An arginine on one of the target's helices marks this binding site, offering both a charged tip for hydrogen bonding and a long stem for a binder to rest against. The target is an HTH luxR-type domain-containing protein from Actinomycetota, and the binder is a helical minibinder of 76 residues.

Target sequence: MSATQGEILRMIADGLSNAAIARERGVTLRAAEALIQRTFSALGVKGDPDLNSRVIAVRLWQQGKVVVR

Starting binder: SPREIARIELRAYQGYLQDRVSPEGARAIREYIRAARSASPAETRRLFSRFLRDNASRFSPEQIAELRRIHSLAYN

That arginine, target Arg54, touches binder Ala12 and Tyr16 and hydrogen-bonds to the backbone of Ala12. Along the same binder helix, helix 1, Ile5, Ile8, Glu9 and Tyr13 cover a patch that includes target Val55, Val58, Arg59 and Gln62. Binder Arg11, Gln18 and Asp19 hydrogen-bond to the target's backbone at Ala13, Gly15 and Asn18, respectively.

All structures and effects on binding here are computed, and none has been tested by experiment. Each design is built on and compared with the template, the best binder up to that point, and mutations always refer to the binder.

## Design 1

What does Glu9→Tyr/Tyr16→Arg, two mutations in helix 1, do to the starting binder?

Result: The predicted effect is strongly negative. In the template, Glu9 forms a salt bridge with target Arg59, and Tyr16 lies against target Leu51 and Arg54. The variant cannot be placed reliably. Removing an acid and adding a positive charge near two target arginines may be unfavorable, but neither mutation is isolated. The template stays.

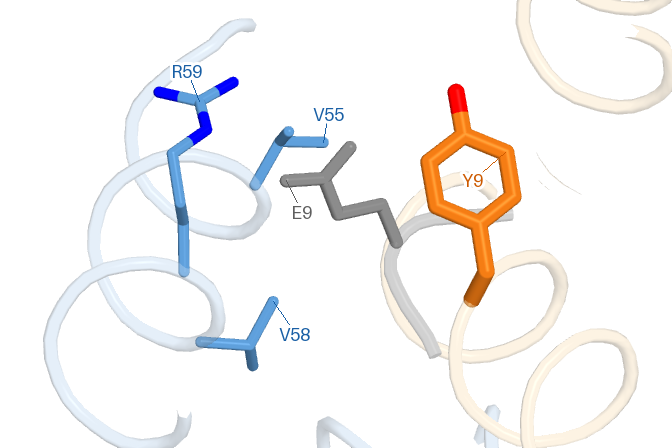
Glu9→Tyr, overlaid on the template's pose, with the old side chain gray, the new one orange, and target Val55, Val58 and Arg59 blue. Each close-up shows one of several predicted models, with close polar atoms joined by dashes; only those that persist from model to model count as bonds in the text.

## Design 2

How does the binder fare with Glu9→Gln/Ala12→Leu, which removes a charge and enlarges a side chain?

Result: The modelled interface deteriorates sharply, leaving no dependable binding geometry. Glutamine cannot keep the salt bridge to target Arg59, and leucine may crowd the spot where Ala12 meets target Arg54 and Val58. This pair alone cannot separate the two explanations, and it is discarded.

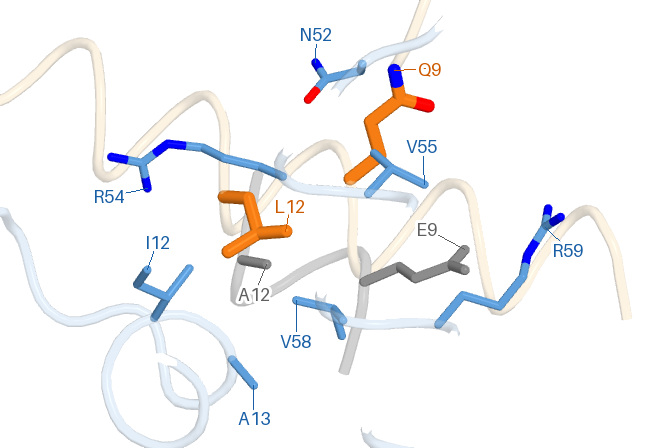
Glu9→Gln/Ala12→Leu among target residues including Arg54, Val55, Val58 and Arg59.

## Design 3

What follows from Tyr16→Leu/Gln18→Arg, toward the end of helix 1?

Result: The pair is expected to reduce affinity greatly and is dropped. It removes the aromatic ring beside target Leu51 and Arg54, along with the glutamine that touches target Ser17 and bonds to the backbone of target Gly15. Either loss could matter, but the variant's position is too uncertain to assign new contacts.

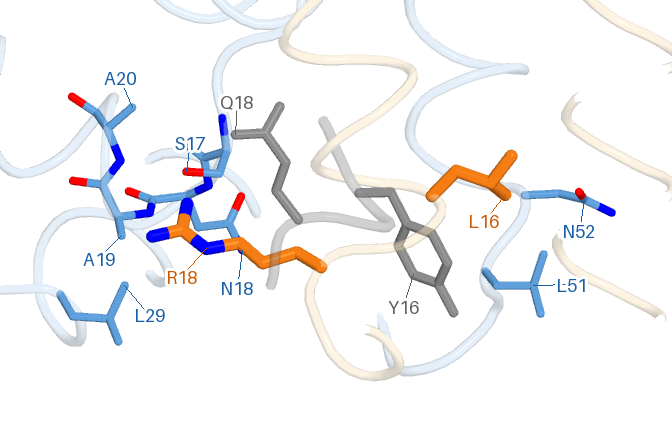
Tyr16→Leu/Gln18→Arg, overlaid on the template's pose, with target residues including Ser17, Asn18, Leu51 and Asn52.

## Design 4

Thr44→Val/Glu66→Gln alters helices 3 and 4, respectively. What is the effect?

Result: The modelled interface improves greatly, and both mutations enter the template. Direct contacts do not explain why: position 44 has no consistent target contact before or after, and Gln66 has none where Glu66 grazed target Asn52. Removing a negative charge near target Asp50 might help, as might a change in the binder's own stability, but neither mutation can be credited alone.

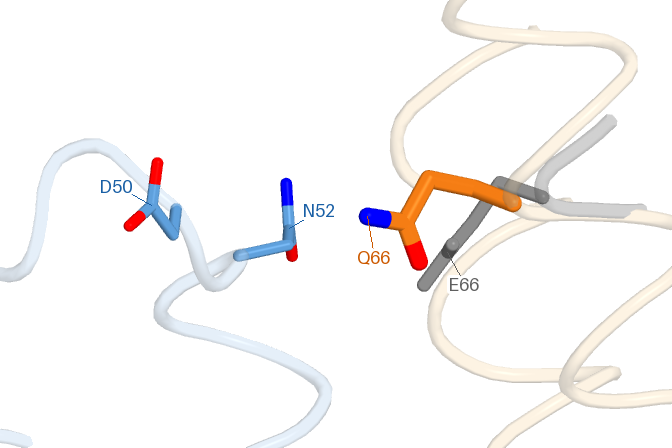
Glu66→Gln with target Asp50 and Asn52.

## Design 5

What happens when Ile33→Asn makes a helix 2 position polar?

Result: This is expected to hurt considerably, so Ile33 stays. The isoleucine only brushes target Asp14 and Gly15, and asparagine makes no lasting contact. Elsewhere, binder Gln18 loses its bond to the backbone of target Gly15, although binder Ala12 gains contact with target Ile12. The hydrophobic side chain at position 33 may help hold helix 1 in place.

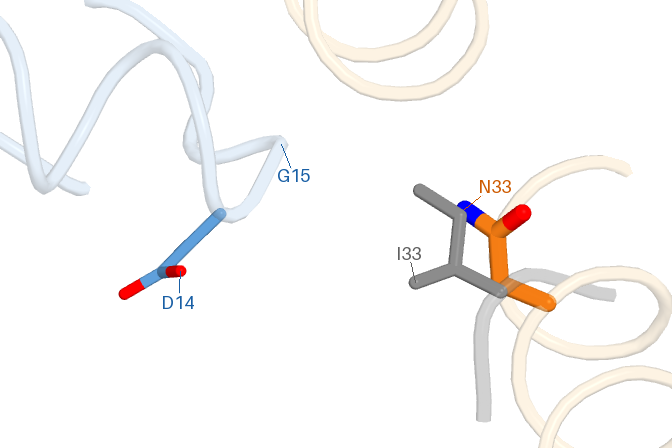
Ile33→Asn with target Asp14 and Gly15.

## Design 6

How does Arg37→Ser, also in helix 2, compare with the template?

Result: Its predicted effect is large and negative, and Arg37 is retained. Serine gives up a marginal contact with target Asp14. Binder Arg11 and Gln18 lose their bonds to the target backbone, and Ala12 stops packing against target Arg54. New contacts, including a bond from binder Gln66 to the backbone of target Asp50, apparently do not compensate. Attraction between Arg37 and target Asp14 may steady this edge of the interface.

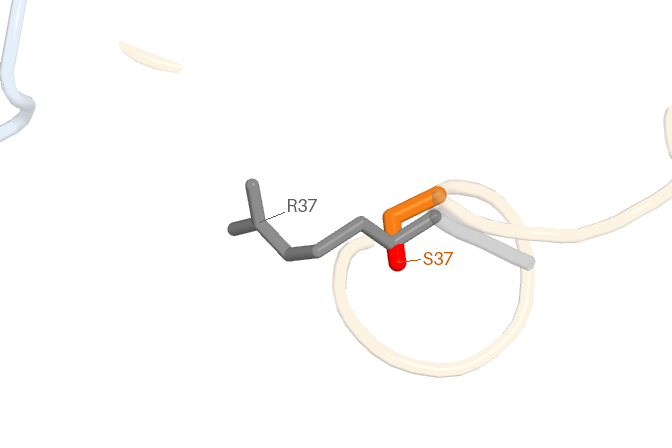
Arg37→Ser, with the template overlaid on the new pose and no target residue near enough to draw.

## Design 7

What does Ile5→Ala do near the start of helix 1?

Result: It is expected to reduce affinity substantially. Ile5 rests against target Arg59 and Gln62, whereas alanine scarcely reaches Gln62. The likely cost is lost packing against the carbon stems of these long polar side chains. The template keeps Ile5.

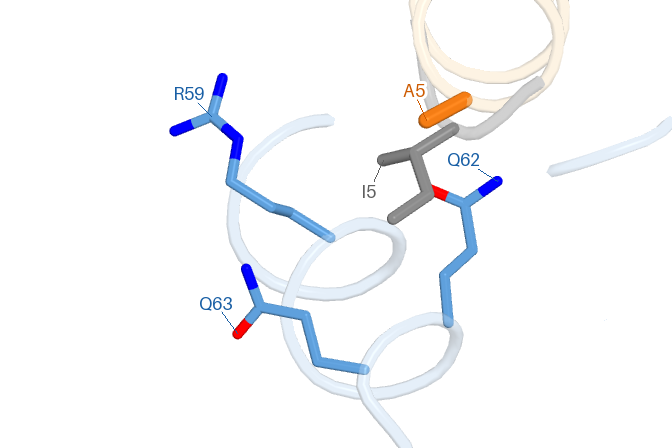
Ile5→Ala with target Arg59, Gln62 and Gln63.

## Design 8

Tyr16→Thr keeps a hydroxyl group on a smaller side chain. How does it fare?

Result: The modelled interface deteriorates markedly, so Tyr16 remains. The contacts offer little explanation: the template's tyrosine and the new threonine both merely graze target Arg54, and binder Ala12 gains contact with target Ile12. Threonine's branching near the backbone suits helices poorly, which may contribute alongside the loss of the ring.

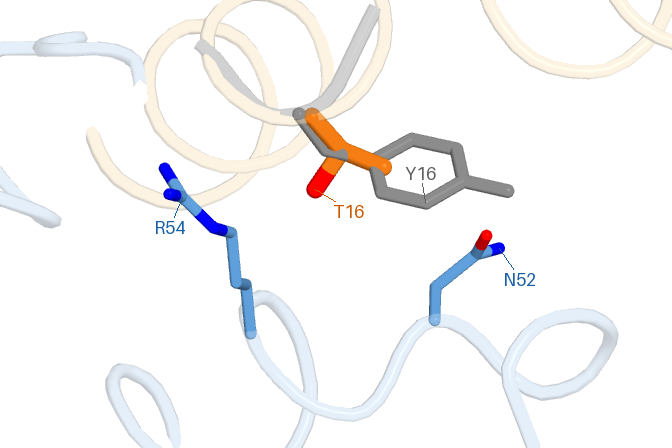
Tyr16→Thr with target Asn52 and Arg54.

## Design 9

What is the effect of Glu9→Gln on its own?

Result: The mutation is expected to enhance affinity and joins the template. Glu9 touches target Val55, Val58 and Arg59, forming a salt bridge with the last. Gln9 lets go of Arg59, keeps both valines and hydrogen-bonds to the backbone of Val55. A neutral amide probably costs less to bury beside valines than a charged carboxylate does. This also points toward Ala12→Leu as the problem in Design 2, though the template has changed since then.

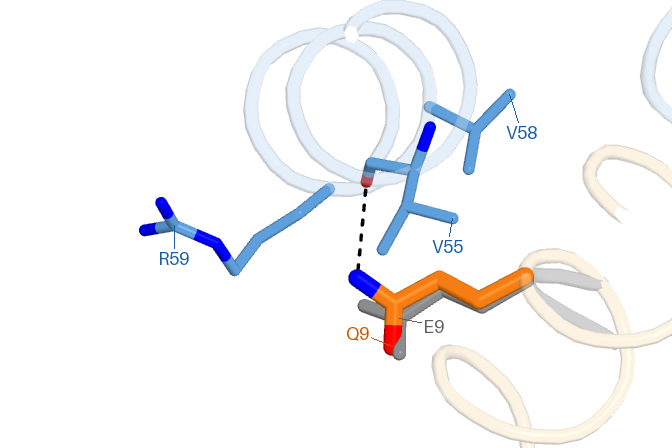
Glu9→Gln with target Val55, Val58 and Arg59.

## Design 10

How does the interface respond to Ile5→Arg/Arg11→Trp in helix 1?

Result: The predicted effect is severely negative, and the pair is rejected. No trustworthy arrangement of the complex emerges. Arginine replaces the isoleucine beside target Arg59 and Gln62, possibly bringing like charges together. Tryptophan replaces the arginine that bonds to the backbone of target Ala13 and lies against the acidic target Asp14. Either could be responsible.

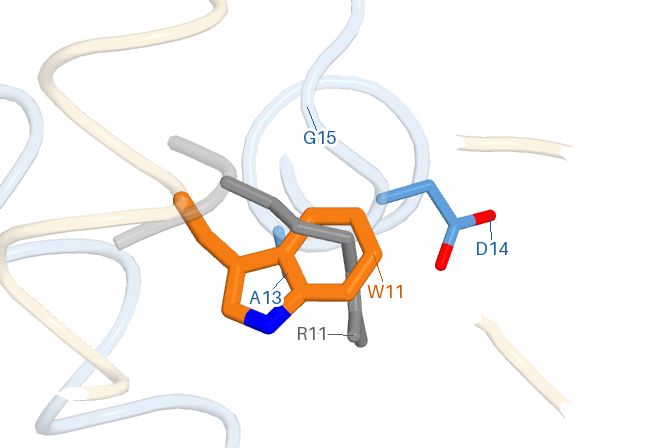
Arg11→Trp with target Ala13, Asp14 and Gly15.

## Design 11

What comes of Arg20→His/His71→Phe, in helices 1 and 4, respectively?

Result: The pair is expected to help, and both mutations are carried forward. Neither position contacts the target consistently, before or after. Binder Asp19, however, gains a hydrogen bond to the backbone of target Ala19, while binder Ala12 loses contact with target Val58. This suggests an indirect adjustment in how helix 1 sits, which cannot be assigned to either mutation.

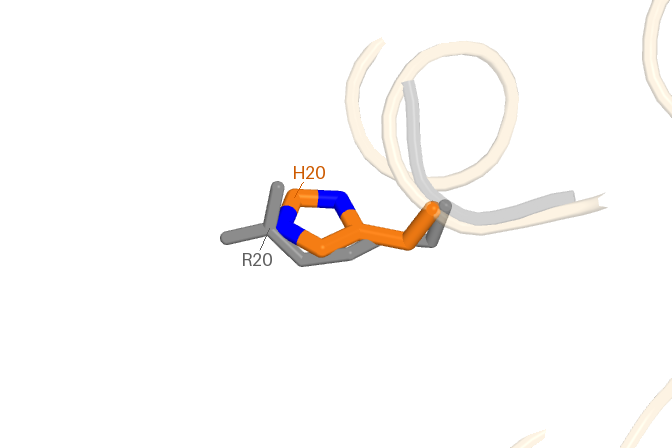
Arg20→His, with no target residue within drawing range.

## Design 12

What happens with Tyr16→Pro in helix 1?

Result: A large reduction in affinity is expected, and the template stands. Tyr16 now nestles against target Asn52 and Arg54, whereas the proline variant has no reliable placement. Proline removes the aromatic ring and lacks the backbone NH used in helical hydrogen bonding, so it may also distort the main binding helix.

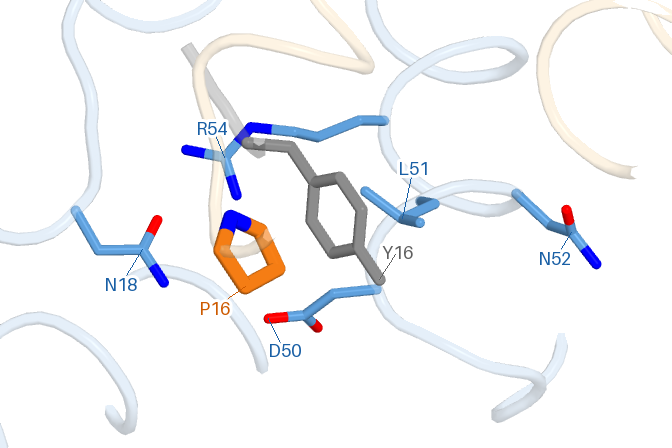
Tyr16→Pro with target Asn18, Asp50, Leu51, Asn52 and Arg54.

## Design 13

Tyr16→Arg/Arg69→Leu adds an arginine to helix 1 and removes one from helix 4. What is the outcome?

Result: The modelled interface deteriorates badly, and neither mutation is kept. In the template, Tyr16 meets target Asn52 and Arg54, and Arg69 skims target Leu51 and Val55. The variant's contacts are too uncertain to read. Repulsion between Arg16 and target Arg54 is plausible, but loss of the ring is what every replacement at position 16 shares. Arg69→Leu may also contribute.

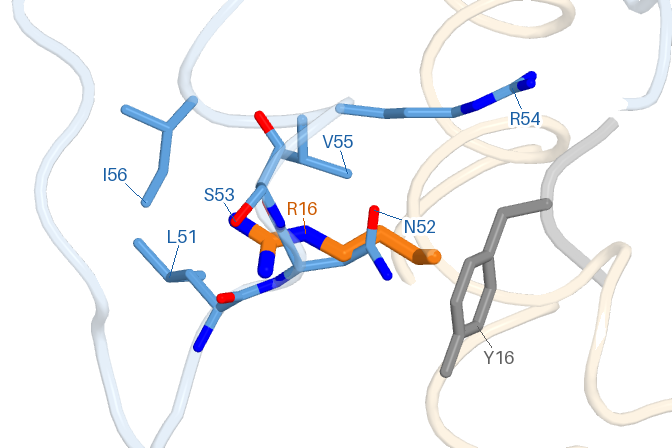
Tyr16→Arg, overlaid on the template's pose, with target residues Leu51 through Ile56.

## Design 14

How does Ile5→Leu/Tyr32→Phe fare, with an isomer in helix 1 and one less hydroxyl in helix 2?

Result: It is expected to hurt a great deal and is set aside. Leu5 keeps the contact with target Gln62 and adds target Arg59, while neither residue at position 32 engages the target steadily. Binder Ala12 and Gln66 also gain contacts. However, binder Gln18 and Asp19 lose their bonds to the backbone of target Gly15 and Ala19, respectively, and Asp19 leaves target Ser17. These losses may outweigh the gains, though which mutation causes them is unresolved.

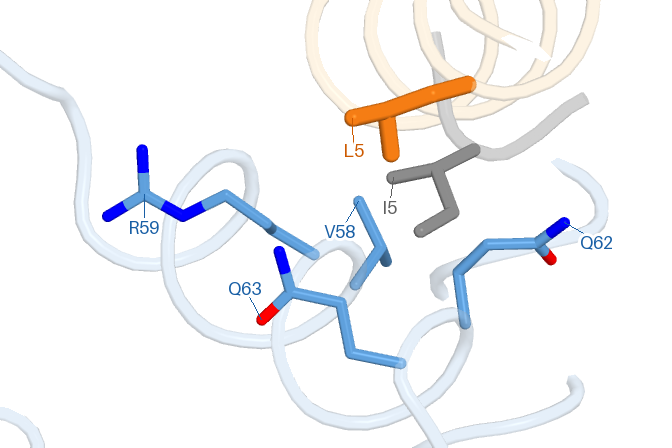
Ile5→Leu with target Val58, Arg59, Gln62 and Gln63.

## Design 15

And what of Ile5→Asn/Tyr32→Phe, with a polar residue at position 5?

Result: The predicted effect is strongly negative, leaving the template unchanged. Asn5 still touches target Gln62 and bonds to it through its own backbone, while Phe32 makes no regular target contact. Binder Gln9 trades its bond to the backbone of target Val55 for one to Gln62 and contact with Arg59. Binder Ile8 loses target Val58 and Gln62. The new polar contacts seem a poor substitute for hydrophobic packing, but Tyr32→Phe, shared with Design 14, could be harming both designs.

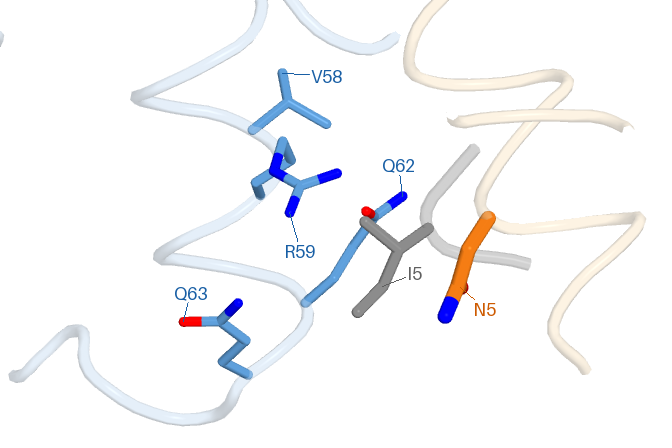
Ile5→Asn with target Val58, Arg59, Gln62 and Gln63.

## Design 16

Gln9→Phe/Ala12→Trp places two aromatic side chains in the middle of helix 1. What is the effect?

Result: The pair is expected to reduce affinity sharply, so the template is kept. Gln9 lies against target Val55 and Val58 and bonds to the backbone of Val55, while Ala12 sits against target Ile12 and Arg54 and bonds to Arg54 through its own backbone. The variant settles into no convincing position on the target. Phenylalanine cannot make the amide's hydrogen bond, and tryptophan may overfill the space at position 12, as suspected for leucine in Design 2, but the two effects cannot be separated.

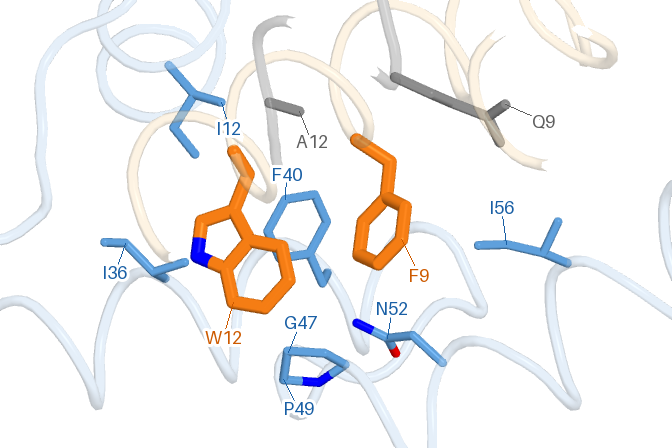
Gln9→Phe/Ala12→Trp among target residues including Ile12, Ile36, Phe40, Asn52 and Ile56.

## What the target wants

The best binder overall is Design 11, carrying Glu9→Gln/Arg20→His/Thr44→Val/Glu66→Gln/His71→Phe. Its interface is modelled with confidence and is predicted to be much better than the starting one.

Final binder: SPREIARIQLRAYQGYLQDHVSPEGARAIREYIRAARSASPAEVRRLFSRFLRDNASRFSPEQIAQLRRIFSLAYN

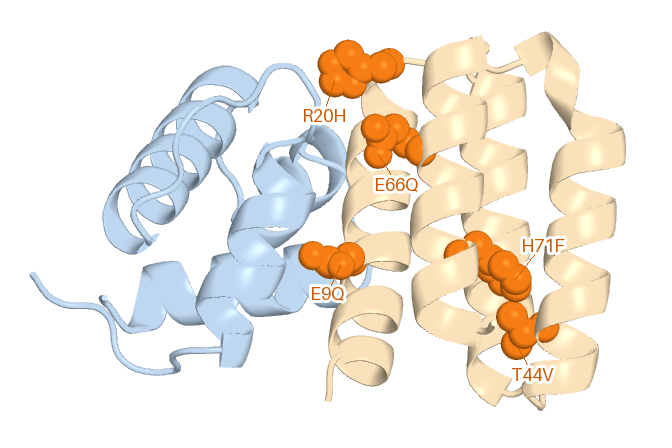
The whole final complex, with the target pale blue, the binder pale orange and side chains that differ from the start as orange spheres.

The predictions favor an interface carried by binder helix 1. At one end, hydrophobic Ile5 and Ile8 meet target Gln62, with Ile8 also covering target Ala13 and Val58. Position 9 does better with a neutral amide than an acid beside target Val55 and Val58. In the middle, small Ala12 and aromatic Tyr16 sit against target Arg54, while Tyr13 covers target Asn52 and Val55. Polar Arg11, Gln18 and Asp19 bond to the target backbone, as does Gln66 of helix 4, at target Asp50. Binder Ile8, Tyr13 and Asp19 are never varied, so their roles rest on contacts alone.

The predictions also favor keeping binder Ile33 and Arg37, despite their slight contact with the target. They argue against trimming Ile5 to alanine or replacing Tyr16 with a nonaromatic residue and, on the weaker evidence of paired mutations, against bulk at position 12 or replacing Arg11 and Gln18.